# A nanobody on a molybdopterin-binding protein: what each edit did at the interface

The target here was a molybdopterin-binding protein from Chryseobacterium, possibly one domain of it, and the binder was a nanobody of 124 residues. Every structure and every binding effect described below was predicted by computation; nothing was measured in a lab.

Target sequence: MITTADLGKLPKHTLDSIQITNHLKEYKSTIKNIKGVLLKDVLSKISFKEKSPKVLSEYYIVFKAEDGYKVIFSWNEIFNTSVGDNVLVIPQVEGRLKDGFSTLSPTDFVTGRRYVKMLKTIELKKVE

Starting nanobody sequence: QVQLVESGGGLVQPGGSLRLSCAASGFTSDFLTMGWFRQDPGKEREFVAALSTVFGSTAYADSVKGRFTISRDNAKNTLYLQMNNPKPEDTAVYYCARSLTISFSYETLDNYYWGQGTQVTVSS

This is the structural model for those sequences.
């Protein structure tokens, strides 16, 4: 199990605020004073047996919430695009204790679609 | 097929020591979480200890802190539980568990590969 202290070992990233929008780009909420770590930094700690970039391009990452909500990112999206410079894993903090651990992709055109609260697991899977 | 095989269980005296081992085979990816759970007859499995391969950190149930130590040997693909100063309440079937997921929940049991279990009995 990964804790707030574990994430604290990684480089800290902050975001002053972000607007959460739904699939119609309608405003839902603003989240302020975000402190977390990059998903790419979490994944970089993993020692993959496969070293071939061709095979790694077949991997994707599944985020699953406690209620079963799921979103994905591809390996290349995280490691080979600017999206990966911005995807955060956010530990539970004062002011957002009800959110639990969460993840956020701030550069998405619609930010609500990959905003996952009460994060249960992150799973690496390979396309079959 | 991933297979986890526990060994080293048995009878131990209070205040003694025992080391459980768990060998893994048949895997194609690195496990991200490794751990030990235990179960009394008629009860749910309970967490004992875990090790994050991502961060190298360890976690222990309060009931075993300071007495049990989780460790691993990557060259042998083996996970260990060193049980020092065991108590009668540590009597249970001990299960090795490994996961390909990163977990943020204390009660996430459905993402683990499990071994067959090994009995530990602490006599008085």
């Amino acid at each position: 199990m990964i804790t707030t202290a574990d994430l604290g070992k990684l480089p800290k990233h902050t975001l002053d605020s972000i607007q959460i929008t739904n699939h119609l780009k309608e405003y839902k909420s603003t989240i302020k004073n975000i402190k977390g770590v990059l998903l790419k930094d979490v994944l970089s700690k993993i020692s993959f047996k496969e070293k071939s970039p061709k095979v790694l391009s077949e991997y994707y990452i599944v985020f699953k919430a406690e209620d079963g909500y799921k979103v994905i990112f591809s390996w290349n999206e995280i490691f080979n695009t600017s999206v990966g410079d911005n995807v955060l894993v956010i530990p539970q903090v004062e002011g957002r204790l009800k959110d639990g651990f969460s993840t956020l992709s701030p550069t998405d055109f619609v930010t609500g679609r990959r905003y996952v609260k009460m994060l249960k697991t992150i799973e690496l899977k390979k396309v079959e | 097929q991933v297979q986890l095989v526990e060994s080293g269980g048995g009878l131990v005296q209070p205040g003694g020591s025992l080391r459980l081992s768990c060998a893994a085979s048949g895997f194609t990816s690195d496990f991200l979480t490794m751990g030990w759970f235990r179960q009394d007859p008629g009860k749910e499995r309970e967490f004992v200890a875990a090790l994050s391969t991502v961060f190298g950190s360890t976690a222990y149930a309060d009931s075993v802190k300071g007495r049990f130590t989780i460790s691993r040997d990557n060259a042998k693909n083996t996970l260990y539980l060193q049980m020092n100063n065991p108590k009668p309440e540590d009597t249970a079937v001990y299960y090795c568990a490994r996961s390909l997921t990163i977990s943020f929940s204390y009660e996430t049991l459905d993402n683990y590969y499990w071994g067959q279990g090994t009995q530990v009995t602490v006599s008085s």

Residues are numbered straight along each chain, not by an antibody scheme.

The starting design sat on the target's first residues, a nearby helix and loop (Lys45 to Glu50), and the strand from Lys120 to Leu124. Its CDR3 did most of the work. Binder Phe104 was the central side chain, set among target Ile2, Val89, Phe101, Leu119, Lys120 and Ile122. Backbone hydrogen bonds from binder Ile102, Ser103 and Phe104 ran to target Ile122, Ile2 and Lys120, and binder Asp110 formed a salt bridge with target Lys120. From CDR2, Phe55 packed against target Ile2, Asp6 and Leu10, while Ser57 hydrogen-bonded to Asp6. CDR1 contributed little beyond Leu32 against target Ile46.

Each mutant below was built on the best design so far and compared with it.

## 1. p.Phe104Tyr with p.Tyr106Phe

This mutant moved a hydroxyl from one CDR3 ring to another. Phe104 filled the greasy site described above; Tyr106 packed on target Met1. The pair gave a predicted loss, so the starting design stayed the best design so far. The model settled on no reliable pose, so new contacts can't be read. One likely factor is the polar hydroxyl that Tyr104 would bring to mostly nonpolar surroundings.

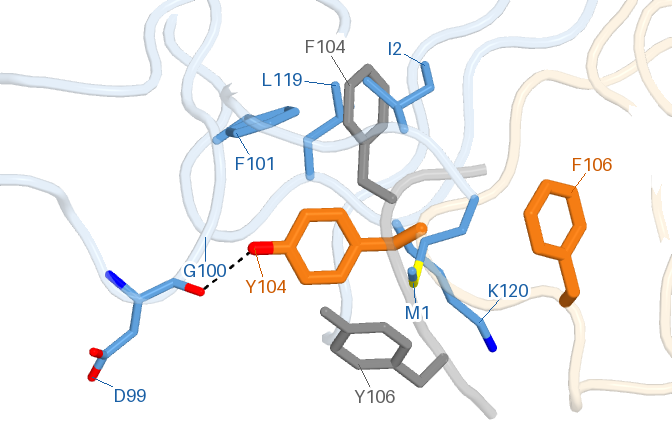
Close-up of p.Phe104Tyr and p.Tyr106Phe, old side chains gray and new ones orange, with target residues including Ile2, Phe101 and Leu119 in blue. Throughout, dashed lines are the polar contacts of just the one model drawn; the text follows the consensus of the predictions, so the two can differ.

## 2. p.Asp30Asn with p.Phe55Arg

Asp30, in CDR1, only grazed target Ser47, Phe48 and Lys49. Phe55 packed on target Ile2, Asp6 and Leu10. Computed binding went down by a large margin, and the edits were dropped. The predicted placement was too uncertain to show what Asn30 or Arg55 touched. Arginine could in principle attract Asp6, but it probably gave up the greasy contact with Ile2 and Leu10.

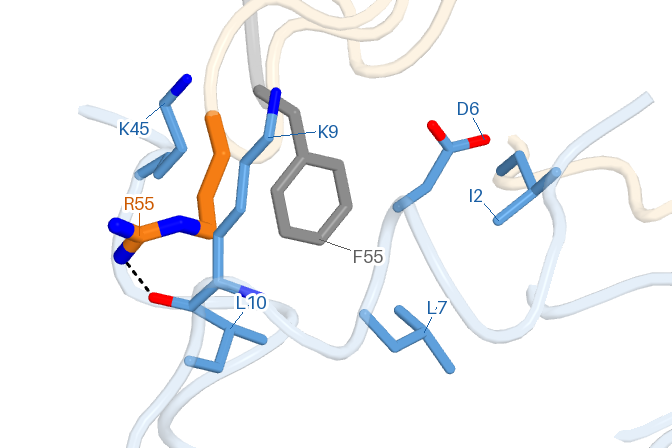
Close-up of p.Phe55Arg, with target Ile2, Asp6 and Leu10 among the residues drawn.

## 3. p.Ser57Leu with p.Asn111Val

Ser57 in CDR2 hydrogen-bonded to target Asp6, and Asn111 in CDR3 lightly brushed target Thr121. Both edits swapped a polar side chain for a greasy one. The mutant was disfavored by the calculation, and the best design so far did not change. No trustworthy pose came out, but leucine cannot make a side-chain hydrogen bond to Asp6, which may be part of the cost.

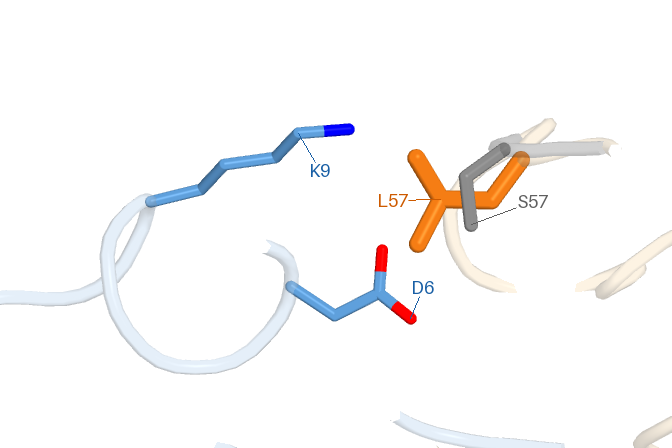
Close-up of p.Ser57Leu, laid onto the earlier design's pose, with target Asp6 and Lys9.

## 4. p.Ser105Arg with p.Asp110Tyr

Ser105 hydrogen-bonded to target Glu66, and Asp110 held its salt bridge with target Lys120. By the score, this mutant was practically level with the best design so far, which was kept. Arg105 formed a salt bridge with Glu66 and packed on Met1, while Tyr110 made only light contact with Lys64 and Lys120. One charge pair was gained and another lost, which may be why the result came out even.

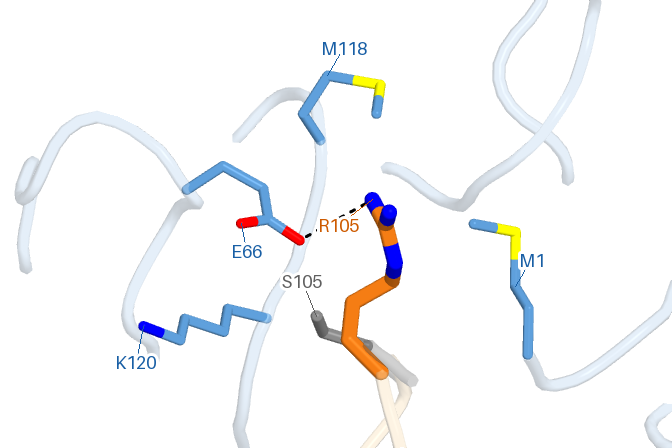
Close-up of p.Ser105Arg, with target Met1, Glu66 and Lys120 among the residues drawn.

## 5. p.Asp30Asn with p.Phe104Glu

Asp30 again offered its light touch on Ser47, Phe48 and Lys49 of the target, and Phe104 its broad nonpolar packing. The calculation returned a large predicted loss, and neither edit was kept. The new contacts could not be resolved with confidence. A negative charge among Ile2, Phe101, Leu119 and Ile122 is a plausible culprit, even with Lys120 close by, though Asn30 came along too.

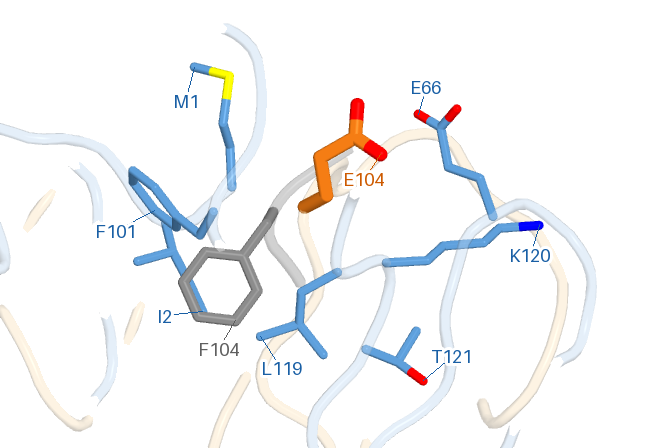
Close-up of p.Phe104Glu, with target Ile2, Phe101, Leu119 and Lys120 among the residues drawn.

## 6. p.Phe55Ser with p.Ser103Asp

Phe55 was the CDR2 ring against Ile2, Asp6 and Leu10; Ser103 met target Ile2 through a backbone hydrogen bond. This mutant was far inferior by the score, leaving the starting design in place. Its pose was not dependable. Serine is much too small to replace the packing of a phenylalanine, which probably mattered, but the part played by Asp103 can't be separated.

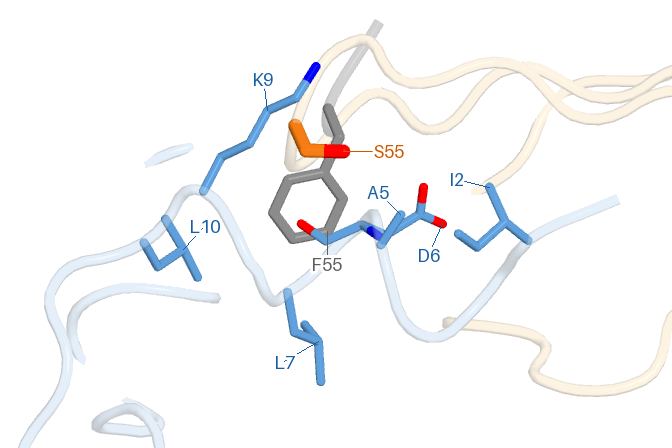
Close-up of p.Phe55Ser, with target Ile2, Asp6 and Leu10 among the residues drawn.

## 7. p.Phe55Gln with p.Phe104Met

Here both of the main phenylalanines changed: Phe55 on the Ile2, Asp6 and Leu10 patch, and Phe104 in the site around Phe101 and Leu119. Computed binding went down, and the edits were not carried forward. The model gave no clear picture of the replacements. Glutamine is polar and methionine, though greasy, has no ring, so either could have weakened the nonpolar packing.

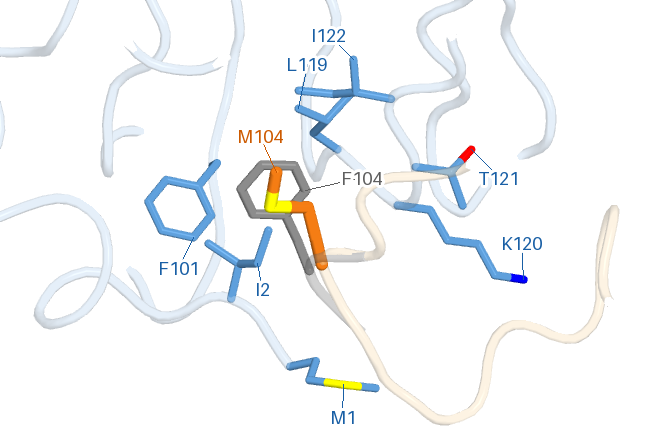
Close-up of p.Phe104Met, with target Ile2, Phe101, Leu119 and Ile122 among the residues drawn.

## 8. p.Phe55Arg with p.Ser57Thr

Both edits fell in CDR2, where Phe55 packed on the target's Ile2, Asp6 and Leu10 and Ser57 hydrogen-bonded to Asp6. The mutant was strongly disfavored by the calculation, and the best design so far stood. No firm pose was available. Threonine keeps a hydroxyl, so the swap of a greasy ring for a charged chain at 55 looks the likelier problem, without being proven.

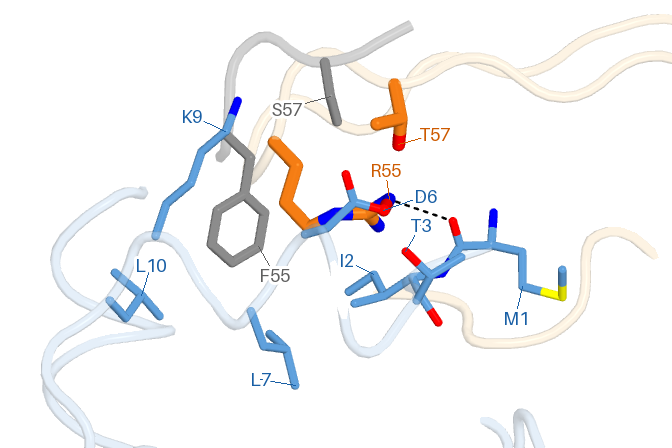
Close-up of p.Phe55Arg and p.Ser57Thr, with target Ile2, Asp6, Lys9 and Leu10 among the residues drawn.

## 9. p.Thr33Tyr with p.Phe55Ile

Thr33 in CDR1 barely reached target Met1, and Phe55 kept its usual three partners. A predicted loss followed, so both edits were set aside. Where the new side chains went could not be told reliably. Isoleucine is nonpolar but smaller than phenylalanine and has no ring, which may have left the patch less well covered; the bulkier Tyr33 may also have contributed.

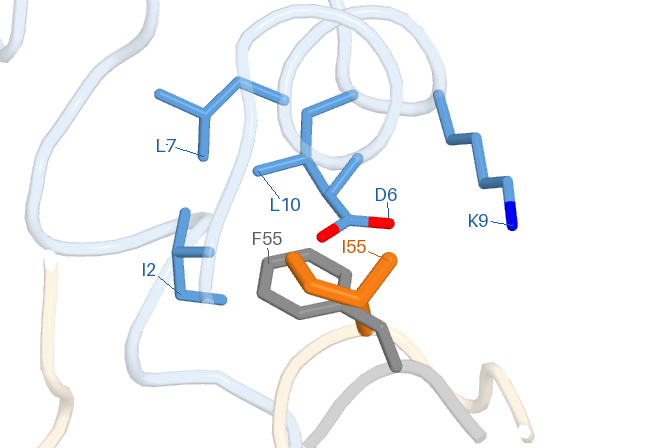
Close-up of p.Phe55Ile, with target Ile2, Asp6, Leu7 and Leu10 among the residues drawn.

## 10. p.Asn111Asp

This was a single edit, at the CDR3 residue that lightly touched target Thr121. It was favored by the calculation and became the best design so far. Asp111 formed a salt bridge with target Lys64. Thr101 also came to pack on Thr121, and Ile102 on Ile46. The new pairing of opposite charges is the simplest explanation, and with no second edit the gain belongs to this change.

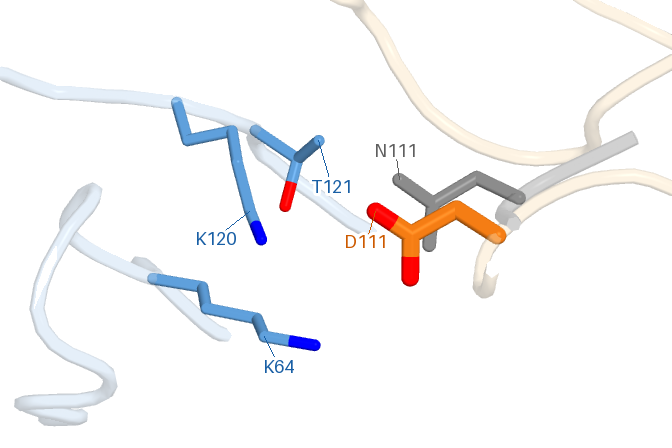
Close-up of p.Asn111Asp, with target Lys64, Lys120 and Thr121.

## 11. p.Ile102Phe with p.Tyr106Phe

With Asp111 in place, Ile102 packed on target Ile2 and Ile46 and made a backbone hydrogen bond with Ile122. Tyr106 packed on Met1. The mutant suffered a large predicted loss and was not kept. Its contacts could not be assigned. The larger ring of Phe102 may not have fitted the space that isoleucine occupied.

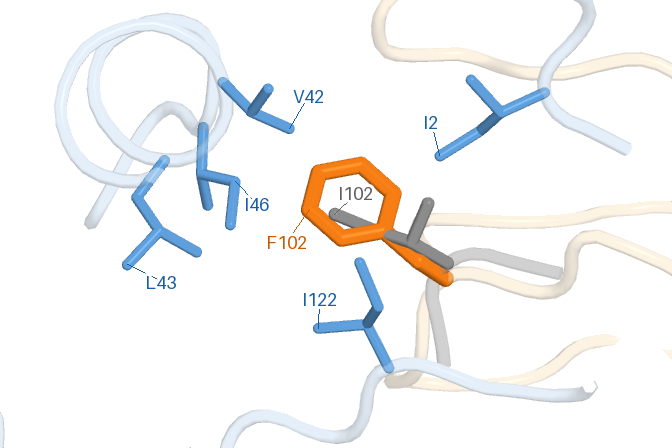
Close-up of p.Ile102Phe, with target Ile2, Ile46 and Ile122 among the residues drawn.

## 12. p.Thr33Trp with p.Ile102Phe

Thr33 hardly touched target Met1; Ile102 had the same contacts as before, with Ile2, Ile46 and Ile122. Again the mutant was far inferior by the score, and the Asp111 design remained the one to beat. The pose was unreliable here too. Two larger aromatic side chains were added at once, and crowding is a reasonable guess, but the edits can't be told apart.

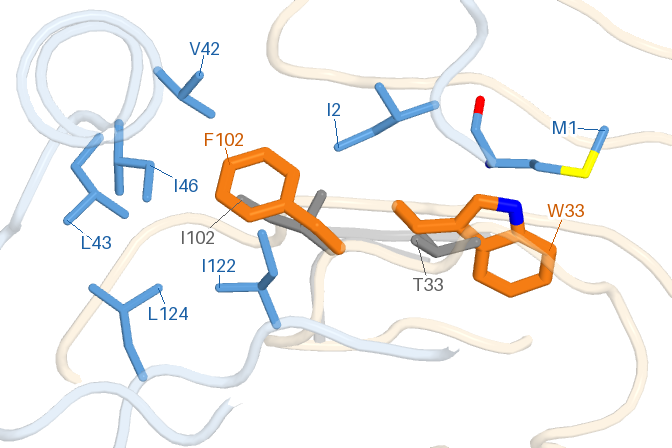
Close-up of p.Thr33Trp and p.Ile102Phe, with target Met1, Ile2, Ile46 and Ile122 among the residues drawn.

## 13. p.Asp30Ser with p.Ser57Gly

In the best design so far, Asp30 formed a salt bridge with target Lys49, and Ser57 still hydrogen-bonded to Asp6. Changing both lowered computed binding, so they were rejected. This time the contacts could be read: Ser30 hydrogen-bonded to the backbone of Ser47, Gly57 had no steady partner, and Ser105 lost its hydrogen bond to Glu66. The lost charge pair and hydrogen bonds fit the result.

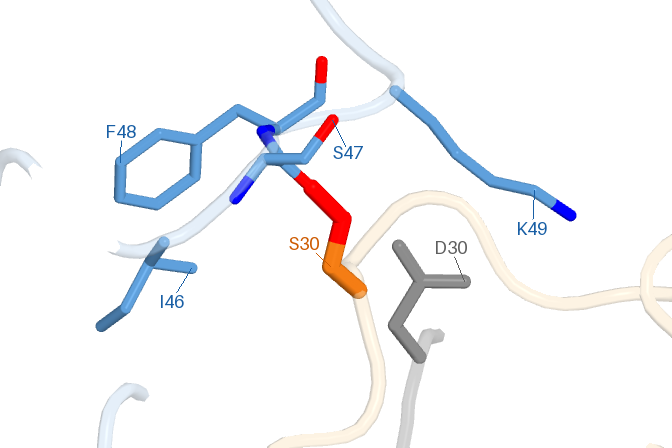
Close-up of p.Asp30Ser, with target Ile46, Ser47, Phe48 and Lys49.

## 14. p.Thr101Ala with p.Ser105Asp

Thr101 packed on target Thr121 and Glu123, while Ser105 hydrogen-bonded to Glu66. The pair produced a predicted gain, and both edits were carried forward. Ala101 kept the same two neighbors. Asp105, however, sat near Glu66, a like charge, and Phe55 lost its contact with Lys45. These contacts don't explain the improvement.

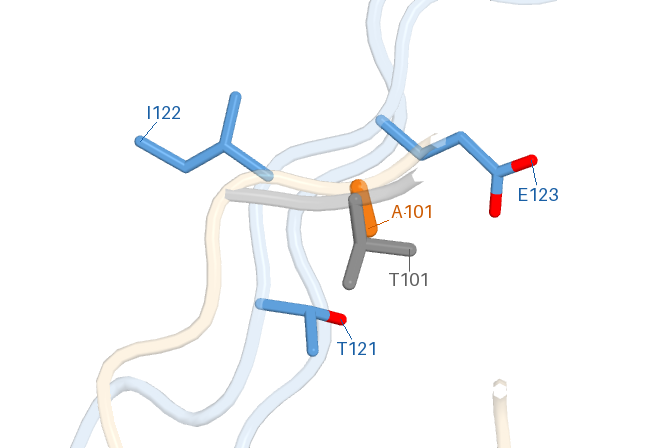
Close-up of p.Thr101Ala, with target Thr121, Ile122 and Glu123.

## 15. p.Ser103Lys with p.Glu107Lys

Ser103 now only skimmed target Met1, Ile2, Lys120 and Thr121, and Glu107 had no steady target contact. This mutant was superior by the score and became the best design so far. Neither lysine gained a firm contact of its own. Elsewhere, Phe104 added a backbone hydrogen bond with Ile2, and Asp105 packed on Met1 and was no longer close to Glu66, while Tyr106 and Thr108 each lost a contact. The cause may be indirect; the contacts leave it open.

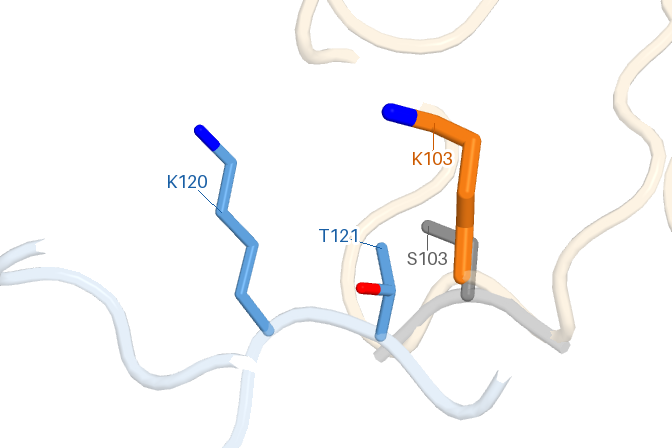
Close-up of p.Ser103Lys, with target Lys120 and Thr121.

## 16. p.Ser29Phe with p.Leu100Gly

Ser29 in CDR1 barely met target Lys49, and Leu100 in CDR3 barely met Glu123. Computed binding went up, and both edits were kept. Phe29 packed on Ile46, Phe48, Tyr59 and Leu124, and Gly100 made a backbone hydrogen bond with Leu124. Thr28 gained hydrogen bonds to Lys49 and Tyr59, though Asp30 lost its salt bridge with Lys49. A large aromatic side chain suits that nonpolar cluster, a likely part of the gain.

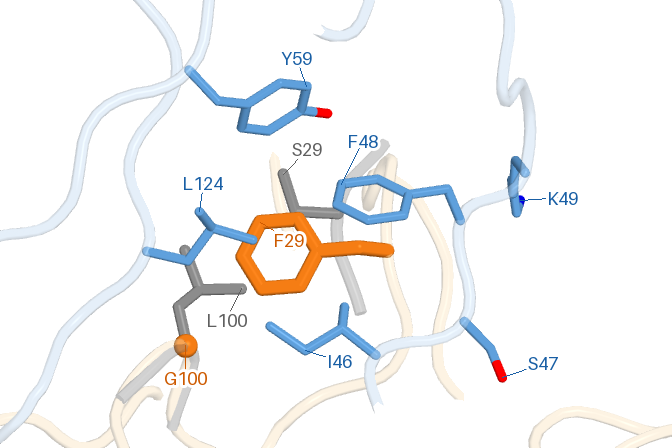
Close-up of p.Ser29Phe and p.Leu100Gly, the old binder laid onto the new pose, with target Ile46, Phe48, Tyr59 and Leu124 among the residues drawn.

## The overall best and what this target wants

Mutant 16 finished as the overall best, with a large predicted gain over the starting design.

Final nanobody sequence: QVQLVESGGGLVQPGGSLRLSCAASGFTFDFLTMGWFRQDPGKEREFVAALSTVFGSTAYADSVKGRFTISRDNAKNTLYLQMNNPKPEDTAVYYCARSGAIKFDYKTLDDYYWGQGTQVTVSS

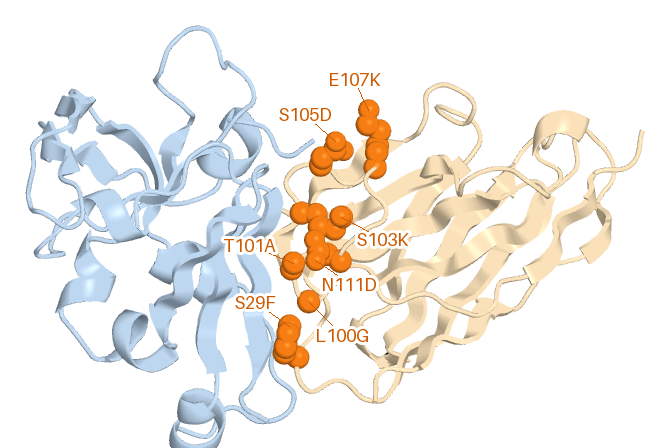
The whole final complex, target pale blue and binder pale orange, with side chains that differ from the start as orange spheres.

The predictions favor a greasy aromatic anchor at binder 104, against target Ile2, Phe101, Leu119 and Ile122. Tyrosine, methionine and glutamate there all came with losses. They also favor phenylalanine at 55, where arginine, serine, glutamine and isoleucine fared worse, and isoleucine rather than phenylalanine at 102. All those replacements were tested alongside other edits, so the evidence is consistent but not isolated.

The clearest single lesson is Asp111, whose negative charge answers target Lys64. Asp110 pairs with Lys120 in the final model, though its replacement by tyrosine, together with Arg105, cost nothing overall. In CDR1, a large aromatic at 29 appears to suit the Ile46, Phe48, Tyr59 and Leu124 cluster, with glycine at 100 as its untested partner in credit. Asp30 and Ser57 are better left alone on this evidence, although both were only changed in pairs.

What the predictions advise against is polar or charged side chains at 55 and 104, and extra bulk at 102. The gains that came with Ala101, Asp105, Lys103 and Lys107 are worth keeping in this design, but without a clear contact to explain them they make poor general rules.